Engineer: How does an antibody grip a site made of loops, where acidic side chains and exposed backbone lie alongside a lysine and a few nonpolar patches?

The target is a RidA family protein from Actinomycetes: MSRRSIEIPGLHHGKAPIPQASLVGPLLVSSGINGLDPDSGTVPETVDGQVSLIFSNIGRILEAAGGAVGDIAKLTFFVRDRAARAVIDPHWVAMFPDAASRPARHTLEQPLADPLLIQCELIAYVAAL

The starting antibody Fv is: VH: EVQLVQSGAEVKKPGSSVKVSCKASGGTFSDFIISWVRQAPGQGLEWMGVIIVSSGKTNYAQKFQGRVTITADESTSTAYMELSSLRSEDTAVYYCARLRYFSFLLDYWGQGTLVTVSS VL: NFMLTQPHSVSESPGKTVTISCTRSSGSIGSEFVQWYQQRPGSAPTTVIYEDKRRPSGVPDRFSGSIDSSSNSASLTISGLKTEDEADYYCQSYDSDLDIIVFGGGTKLTVL

Modelled complex:
Amino acid sequence: MSRRSIEIPGLHHGKAPIPQASLVGPLLVSSGINGLDPDSGTVPETVDGQVSLIFSNIGRILEAAGGAVGDIAKLTFFVRDRAARAVIDPHWVAMFPDAASRPARHTLEQPLADPLLIQCELIAYVAAL
Amino acid sequence: EVQLVQSGAEVKKPGSSVKVSCKASGGTFSDFIISWVRQAPGQGLEWMGVIIVSSGKTNYAQKFQGRVTITADESTSTAYMELSSLRSEDTAVYYCARLRYFSFLLDYWGQGTLVTVSS
Amino acid sequence: NFMLTQPHSVSESPGKTVTISCTRSSGSIGSEFVQWYQQRPGSAPTTVIYEDKRRPSGVPDRFSGSIDSSSNSASLTISGLKTEDEADYYCQSYDSDLDIIVFGGGTKLTVL
Repeated sequence: MSRRSIEIPGLHHGKAPIPQASLVGPLLVSSGINGLDPDSGTVPETVDGQVSLIFSNIGRILEAAGGAVGDIAKLTFFVRDRAARAVIDPHWVAMFPDAASRPARHTLEQPLADPLLIQCELIAYVAAL
Repeated sequence: EVQLVQSGAEVKKPGSSVKVSCKASGGTFSDFIISWVRQAPGQGLEWMGVIIVSSGKTNYAQKFQGRVTITADESTSTAYMELSSLRSEDTAVYYCARLRYFSFLLDYWGQGTLVTVSS
Repeated sequence: NFMLTQPHSVSESPGKTVTISCTRSSGSIGSEFVQWYQQRPGSAPTTVIYEDKRRPSGVPDRFSGSIDSSSNSASLTISGLKTEDEADYYCQSYDSDLDIIVFGGGTKLTVL
């Protein structure tokens, strides 16, 4: 019956009463993952900088949940501009180098609050649990 | 480690202007949000305004609207606060500080710059 | 916009516990994070509590922060007071409607 909220110091949505992710048994589902540096509290001005931090923050979420990159089933990206897809690709290939073993991916264009250019959500099945 | 180093003390006449600098080192200055805070002798902290370095977007406390201009120069990693039409009550220590996004913590502070306005 | 009200001064003996209040005049204290800064004479402020109750690295665990929605206030509690704790303390919050920083008036802590 247990659901566990995953919180990461320095990664948050302000005072909104939501965790960074939620773990229900082996099912891990995130809230919005931003290109926020949890140590400095800053958001890079470029899409590439924000994408780099999103991928780092995915790693932090997985570690906190006891999961690994191989547990990721899907990443969904929310972008101001679809041109960001080309910026995501190198980071995506670096995290998932085996073309036969990549998660699902979908990208949606939408408004984001300043300074965000891109946001991500993740779904993972934490096999070790 | 982020450091903010401010320009030295200044003595100004009423009606003049002052421009205080805040040079950042460590981190990536273009990602910073810089706030300016002053403290008159024996008084509390008073927020003046903020700049988002990447966009140049500013917001000022109503009390200083029309007298304060906050700018940033990414090429020198330096933020500036200019206060015009100086009065004796503007005598204060002026601080720059970095603002964290979402938490709105002022996590790194400059050493302060004393500005004395006297005739 | 809102104001944050702190007592002007508090005093207590070494080894004892002191609590400094920070009361928000309108809107909920819980709607935005509260930070606490320590300032010694001639020095810039430094953070002792952020995000309501988190301590920066190097701040002793005898410093704690809390939020009380019934009194619409935040509190900084310092247990096991030491003479080195003598300083001015400021609370700070954020007004998301106006996008401004709001400071409390400050509290002078004296350790007798």

Analyst: It has to match shape and charge locally. All structures and binding outcomes here come from computation, not measurement. Numbering is sequential along each chain, and antibody residues are called heavy or light.

Engineer: Heavy Ser54 rests against target Glu45. How would heavy S54K change engagement?

Analyst: It greatly weakens predicted engagement. No reliable pose emerges, so contacts cannot explain the loss, but a positive charge near a glutamate evidently guarantees nothing.

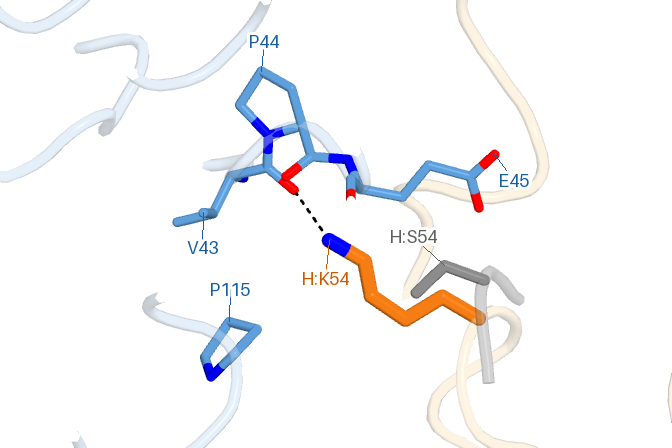
Heavy S54K with target Val43, Pro44, Glu45 and Pro115; close-ups show the old side chain gray, the new one orange and target residues blue. The close-ups each come from a single predicted structure, whose polar contacts are dashed; the text goes by what most predictions agree on, which may be fewer bonds.

Engineer: Light Phe33 lies against target Gly14 and Lys15. Is light F33Q worse at binding than the start?

Analyst: Yes, it is predicted to be far worse, and its placement is uncertain. Flexible, polar glutamine probably cannot replace a flat ring against this loop.

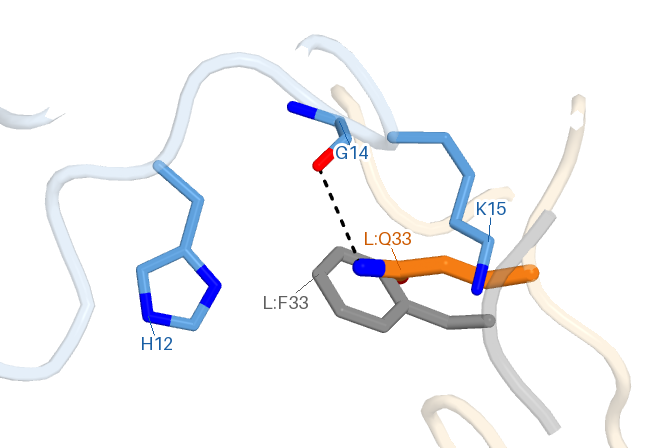
Light F33Q with target His12, Gly14 and Lys15.

Engineer: Heavy Ser103 only grazes target His12. What's the verdict on heavy S103A?

Analyst: Unfavorable: much weaker predicted binding, with no trustworthy pose. So light a contact hardly explains that; perhaps the hydroxyl helps shape the heavy CDR3 loop.

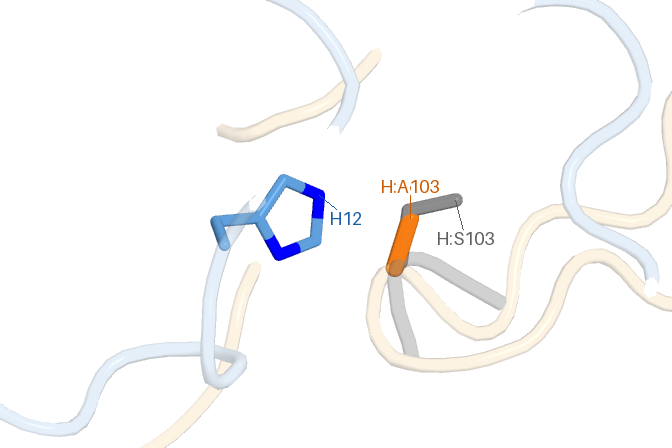
Heavy S103A with target His12.

Engineer: Heavy Asp31 touches target Val43 and Pro44 and hydrogen-bonds to the backbone of target Glu45. Is heavy D31Y tighter, looser or the same?

Analyst: Looser, in the prediction. Its new contacts are uncertain, but bulky tyrosine may be unable to keep that hydrogen bond. The start remains the working design.

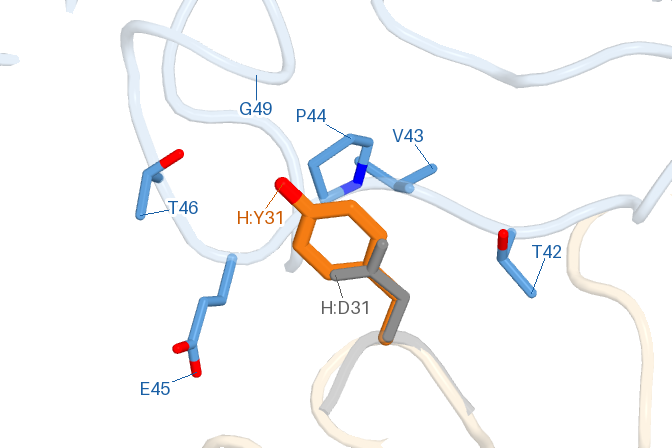
Heavy D31Y laid onto the earlier design's pose, with target residues including Val43, Pro44 and Glu45.

Engineer: Heavy Ser30 brushes target Glu45. How would heavy S30H change engagement?

Analyst: Modelled engagement weakens sharply, leaving no dependable pose. The ring may be too large for this part of heavy CDR1.

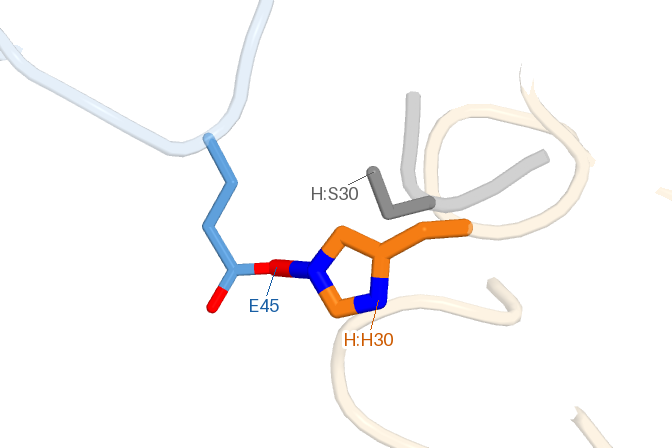
Heavy S30H with target Glu45.

Engineer: Is heavy S30G, at that same serine, worse than the working design?

Analyst: No, it is predicted to bind far better and becomes the working design. Glycine still only brushes target Glu45, but heavy Ile52 and Lys57 now meet target Asp114, while heavy Asp31 comes near the like-charged target Glu45. Glycine's small size or backbone freedom may let the interface settle differently.

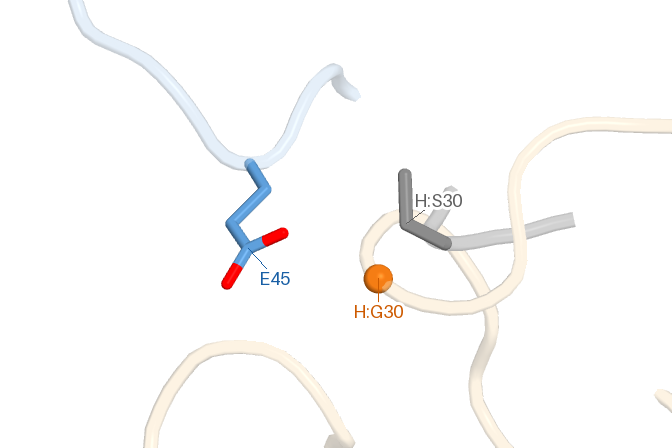
Heavy S30G with target Glu45.

Engineer: Heavy Phe102 now contacts target His12, His13 and Leu36, and light Phe33 contacts target His12, Gly14 and Lys15. What's the verdict on heavy F102G/light F33W?

Analyst: Favorable: stronger predicted binding, so both mutations carry forward. Heavy Gly102 just skims target His12 and Gly14, and heavy Asp31 loses target Val43. Light Trp33 keeps the phenylalanine's contacts and adds a hydrogen bond to the backbone of target Gly14. Its broader ring and NH group may suit this loop, but neither mutation can be credited alone.

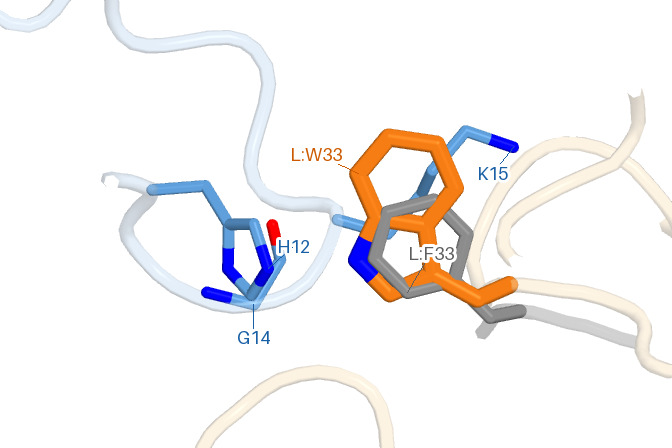
Light F33W with target His12, Gly14 and Lys15.

Engineer: Heavy Gly30 makes only glancing contact with target Glu45. In this background, is heavy G30H tighter, looser or the same?

Analyst: Much looser by prediction, with no settled pose. Histidine fares badly in both backgrounds, suggesting that this position needs to stay small.

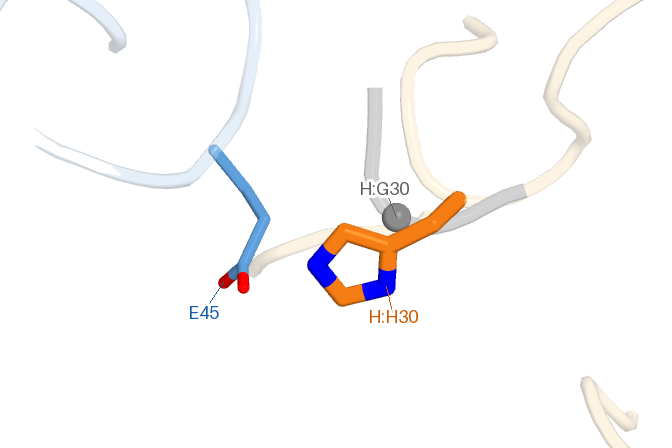
Heavy G30H with target Glu45.

Engineer: Light Glu32 just reaches target Lys15. How would light E32Q change engagement?

Analyst: Predicted engagement stays about the same, and the working design keeps glutamate. Glutamine makes the same marginal contact, so this charge probably contributes little.

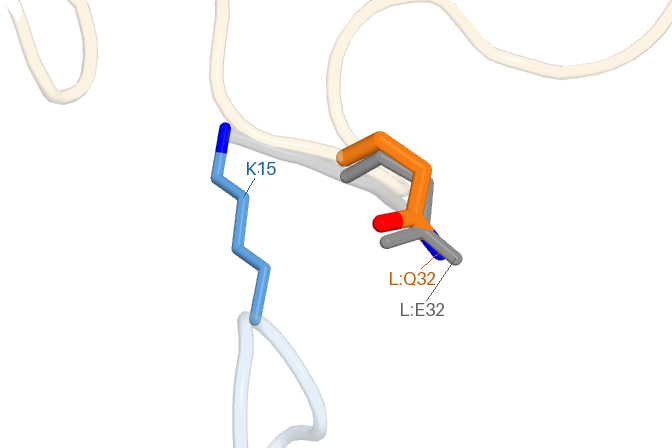
Light E32Q with target Lys15.

Engineer: Heavy Ile52 sits against target Asp114. Is heavy I52A worse at binding?

Analyst: Yes, far worse in the prediction. Alanine holds no consistent target contact, and heavy Tyr101 loses target Leu116, although heavy Asp31 regains target Val43. Isoleucine's bulk likely supports the fit along this target loop.

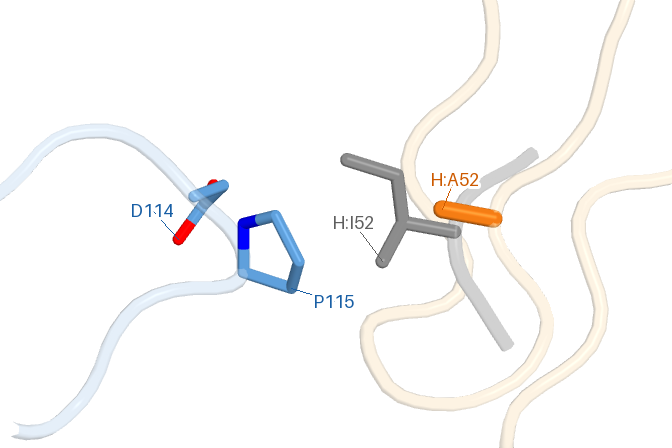
Heavy I52A with target Asp114 and Pro115.

Engineer: Heavy Ser55 hydrogen-bonds to target Asp114. What's the verdict on heavy S55D?

Analyst: Unfavorable: weaker computed binding. A negative charge now faces target Asp114 in place of a hydrogen-bond donor. Heavy Lys57 gains a salt bridge to that target residue, apparently too little to offset the repulsion and the lost bond.

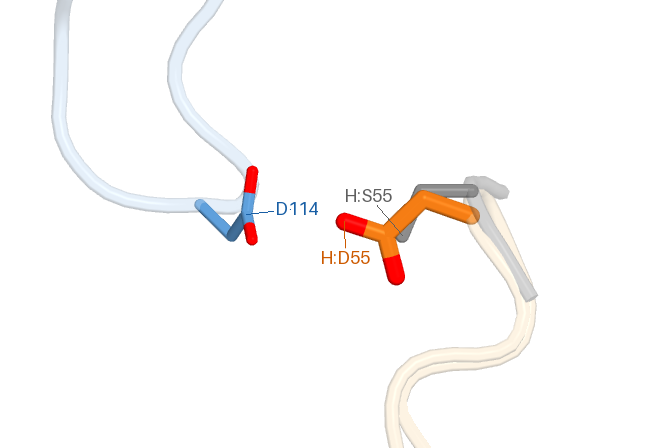
Heavy S55D with target Asp114.

Engineer: Light Trp33 covers target His12, Gly14 and Lys15 and bonds to that glycine's backbone. Is light W33N tighter, looser or the same?

Analyst: Far looser, as modelled. Asparagine retains only target Lys15, and the backbone of light Gly30 loses its hydrogen bond to that lysine. As with glutamine earlier, an amide seems a poor substitute for an aromatic face.

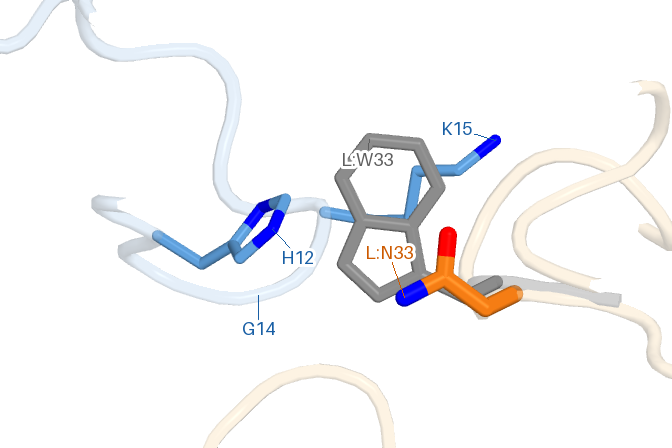
Light W33N with target His12, Gly14 and Lys15.

Engineer: Returning to heavy Ile52, against target Asp114, how would heavy I52R change engagement?

Analyst: It greatly weakens predicted engagement. Arginine contacts target Pro115 instead. Heavy Tyr101 loses target Leu116, and light Trp33 loses its hydrogen bond, though light Glu32 gains a backbone bond to target Lys15 and light Arg54 meets target Pro9. Taken with alanine, this suggests that nonpolar fit matters here, even beside an acid.

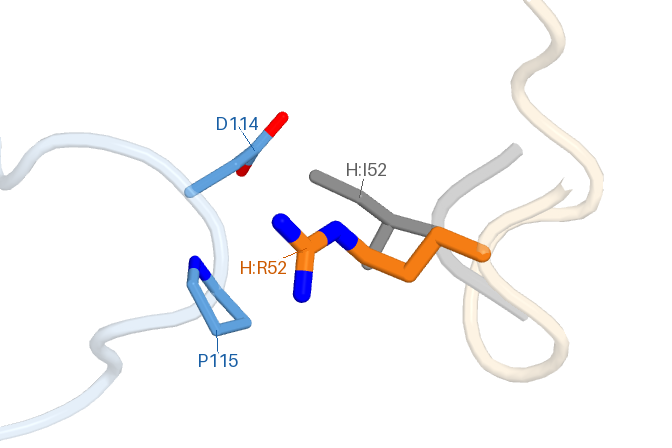
Heavy I52R with target Asp114 and Pro115.

Engineer: Light Asp52 forms a salt bridge with target Lys15. Is light D52W worse than the working design?

Analyst: Yes, predicted binding is far worse. The new tryptophan finds no stable target contact, light Trp33 stops packing against target Gly14 and Lys15, and light Gly30 loses its hydrogen bond. Heavy Asp31, light Glu32 and light Arg54 gain packing with target Val43, Lys15 and Pro9, respectively, without compensating. The salt bridge probably positions the lysine for its other partners.

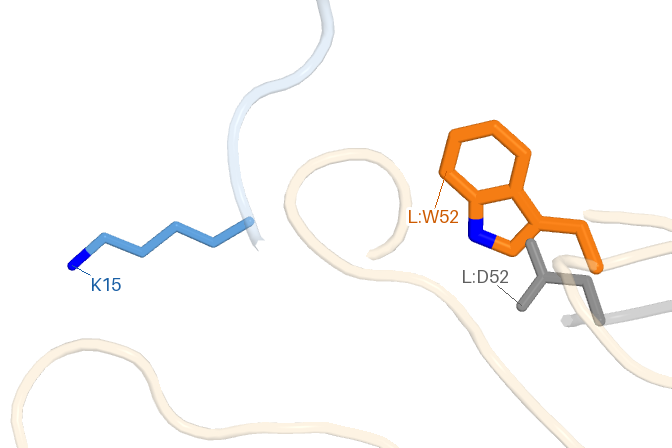
Light D52W with target Lys15.

Engineer: Heavy Leu99 has no consistent contact with the target. What's the verdict on heavy L99E?

Analyst: Favorable: stronger predicted binding, and it joins the working design. Glutamate has no regular target partner either. Hydrogen bonds disappear between heavy Arg100 and target Pro38, light Trp33 and target Gly14, and light Glu51 and target His12. The contacts do not explain the gain; an indirect effect on heavy CDR3 is possible.

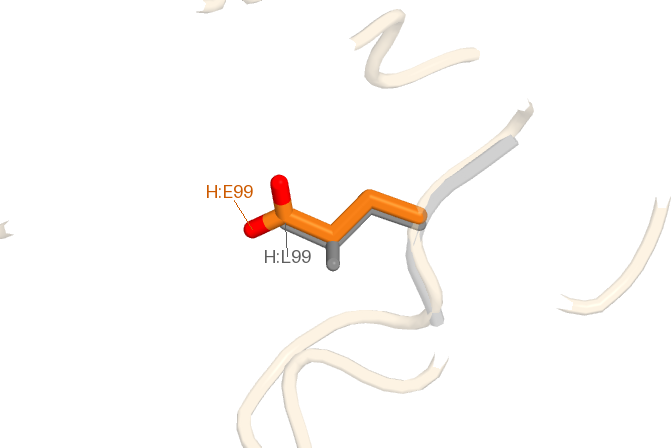
Heavy L99E, with no target residue close enough to be drawn.

Engineer: Which design ranks best overall?

Analyst: The one combining heavy S30G/L99E/F102G with light F33W. It is predicted to bind far better than the start, with a confidently modelled interface.

Its sequence is: VH: EVQLVQSGAEVKKPGSSVKVSCKASGGTFGDFIISWVRQAPGQGLEWMGVIIVSSGKTNYAQKFQGRVTITADESTSTAYMELSSLRSEDTAVYYCARERYGSFLLDYWGQGTLVTVSS VL: NFMLTQPHSVSESPGKTVTISCTRSSGSIGSEWVQWYQQRPGSAPTTVIYEDKRRPSGVPDRFSGSIDSSSNSASLTISGLKTEDEADYYCQSYDSDLDIIVFGGGTKLTVL

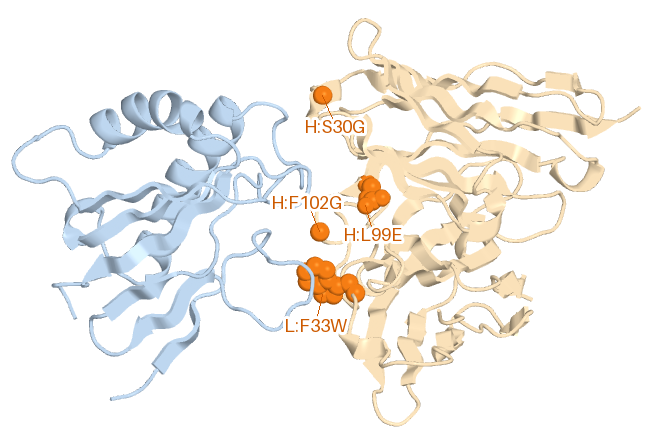
The whole final complex, with the target pale blue, the binder pale orange and side chains that differ from the start as orange spheres.

Engineer: What does this target want from a binder?

Analyst: Around target Lys15, the predictions favor an aromatic ring at light 33 and aspartate at light 52. Around target Asp114, they favor branched, nonpolar isoleucine at heavy 52 and a hydrogen-bonding serine at heavy 55. Near target Glu45, they favor glycine at heavy 30, aspartate at heavy 31 and serine at heavy 54.

In heavy CDR3, they prefer Glu99 and Ser103 despite little direct contact. Heavy Arg98, Arg100 and Tyr101 hydrogen-bond to the target backbone from Asp39 to Gly41, and the tyrosine also lies against target Leu36, Val43, Pro115 and Leu116, though no mutation tests these three.

The predictions argue against bulk at heavy 30, heavy 31 or light 52, amides at light 33, shrinking heavy 52, and an acid at heavy 55. They also disfavor arginine at heavy 52 and lysine at heavy 54, despite the target acids beside them.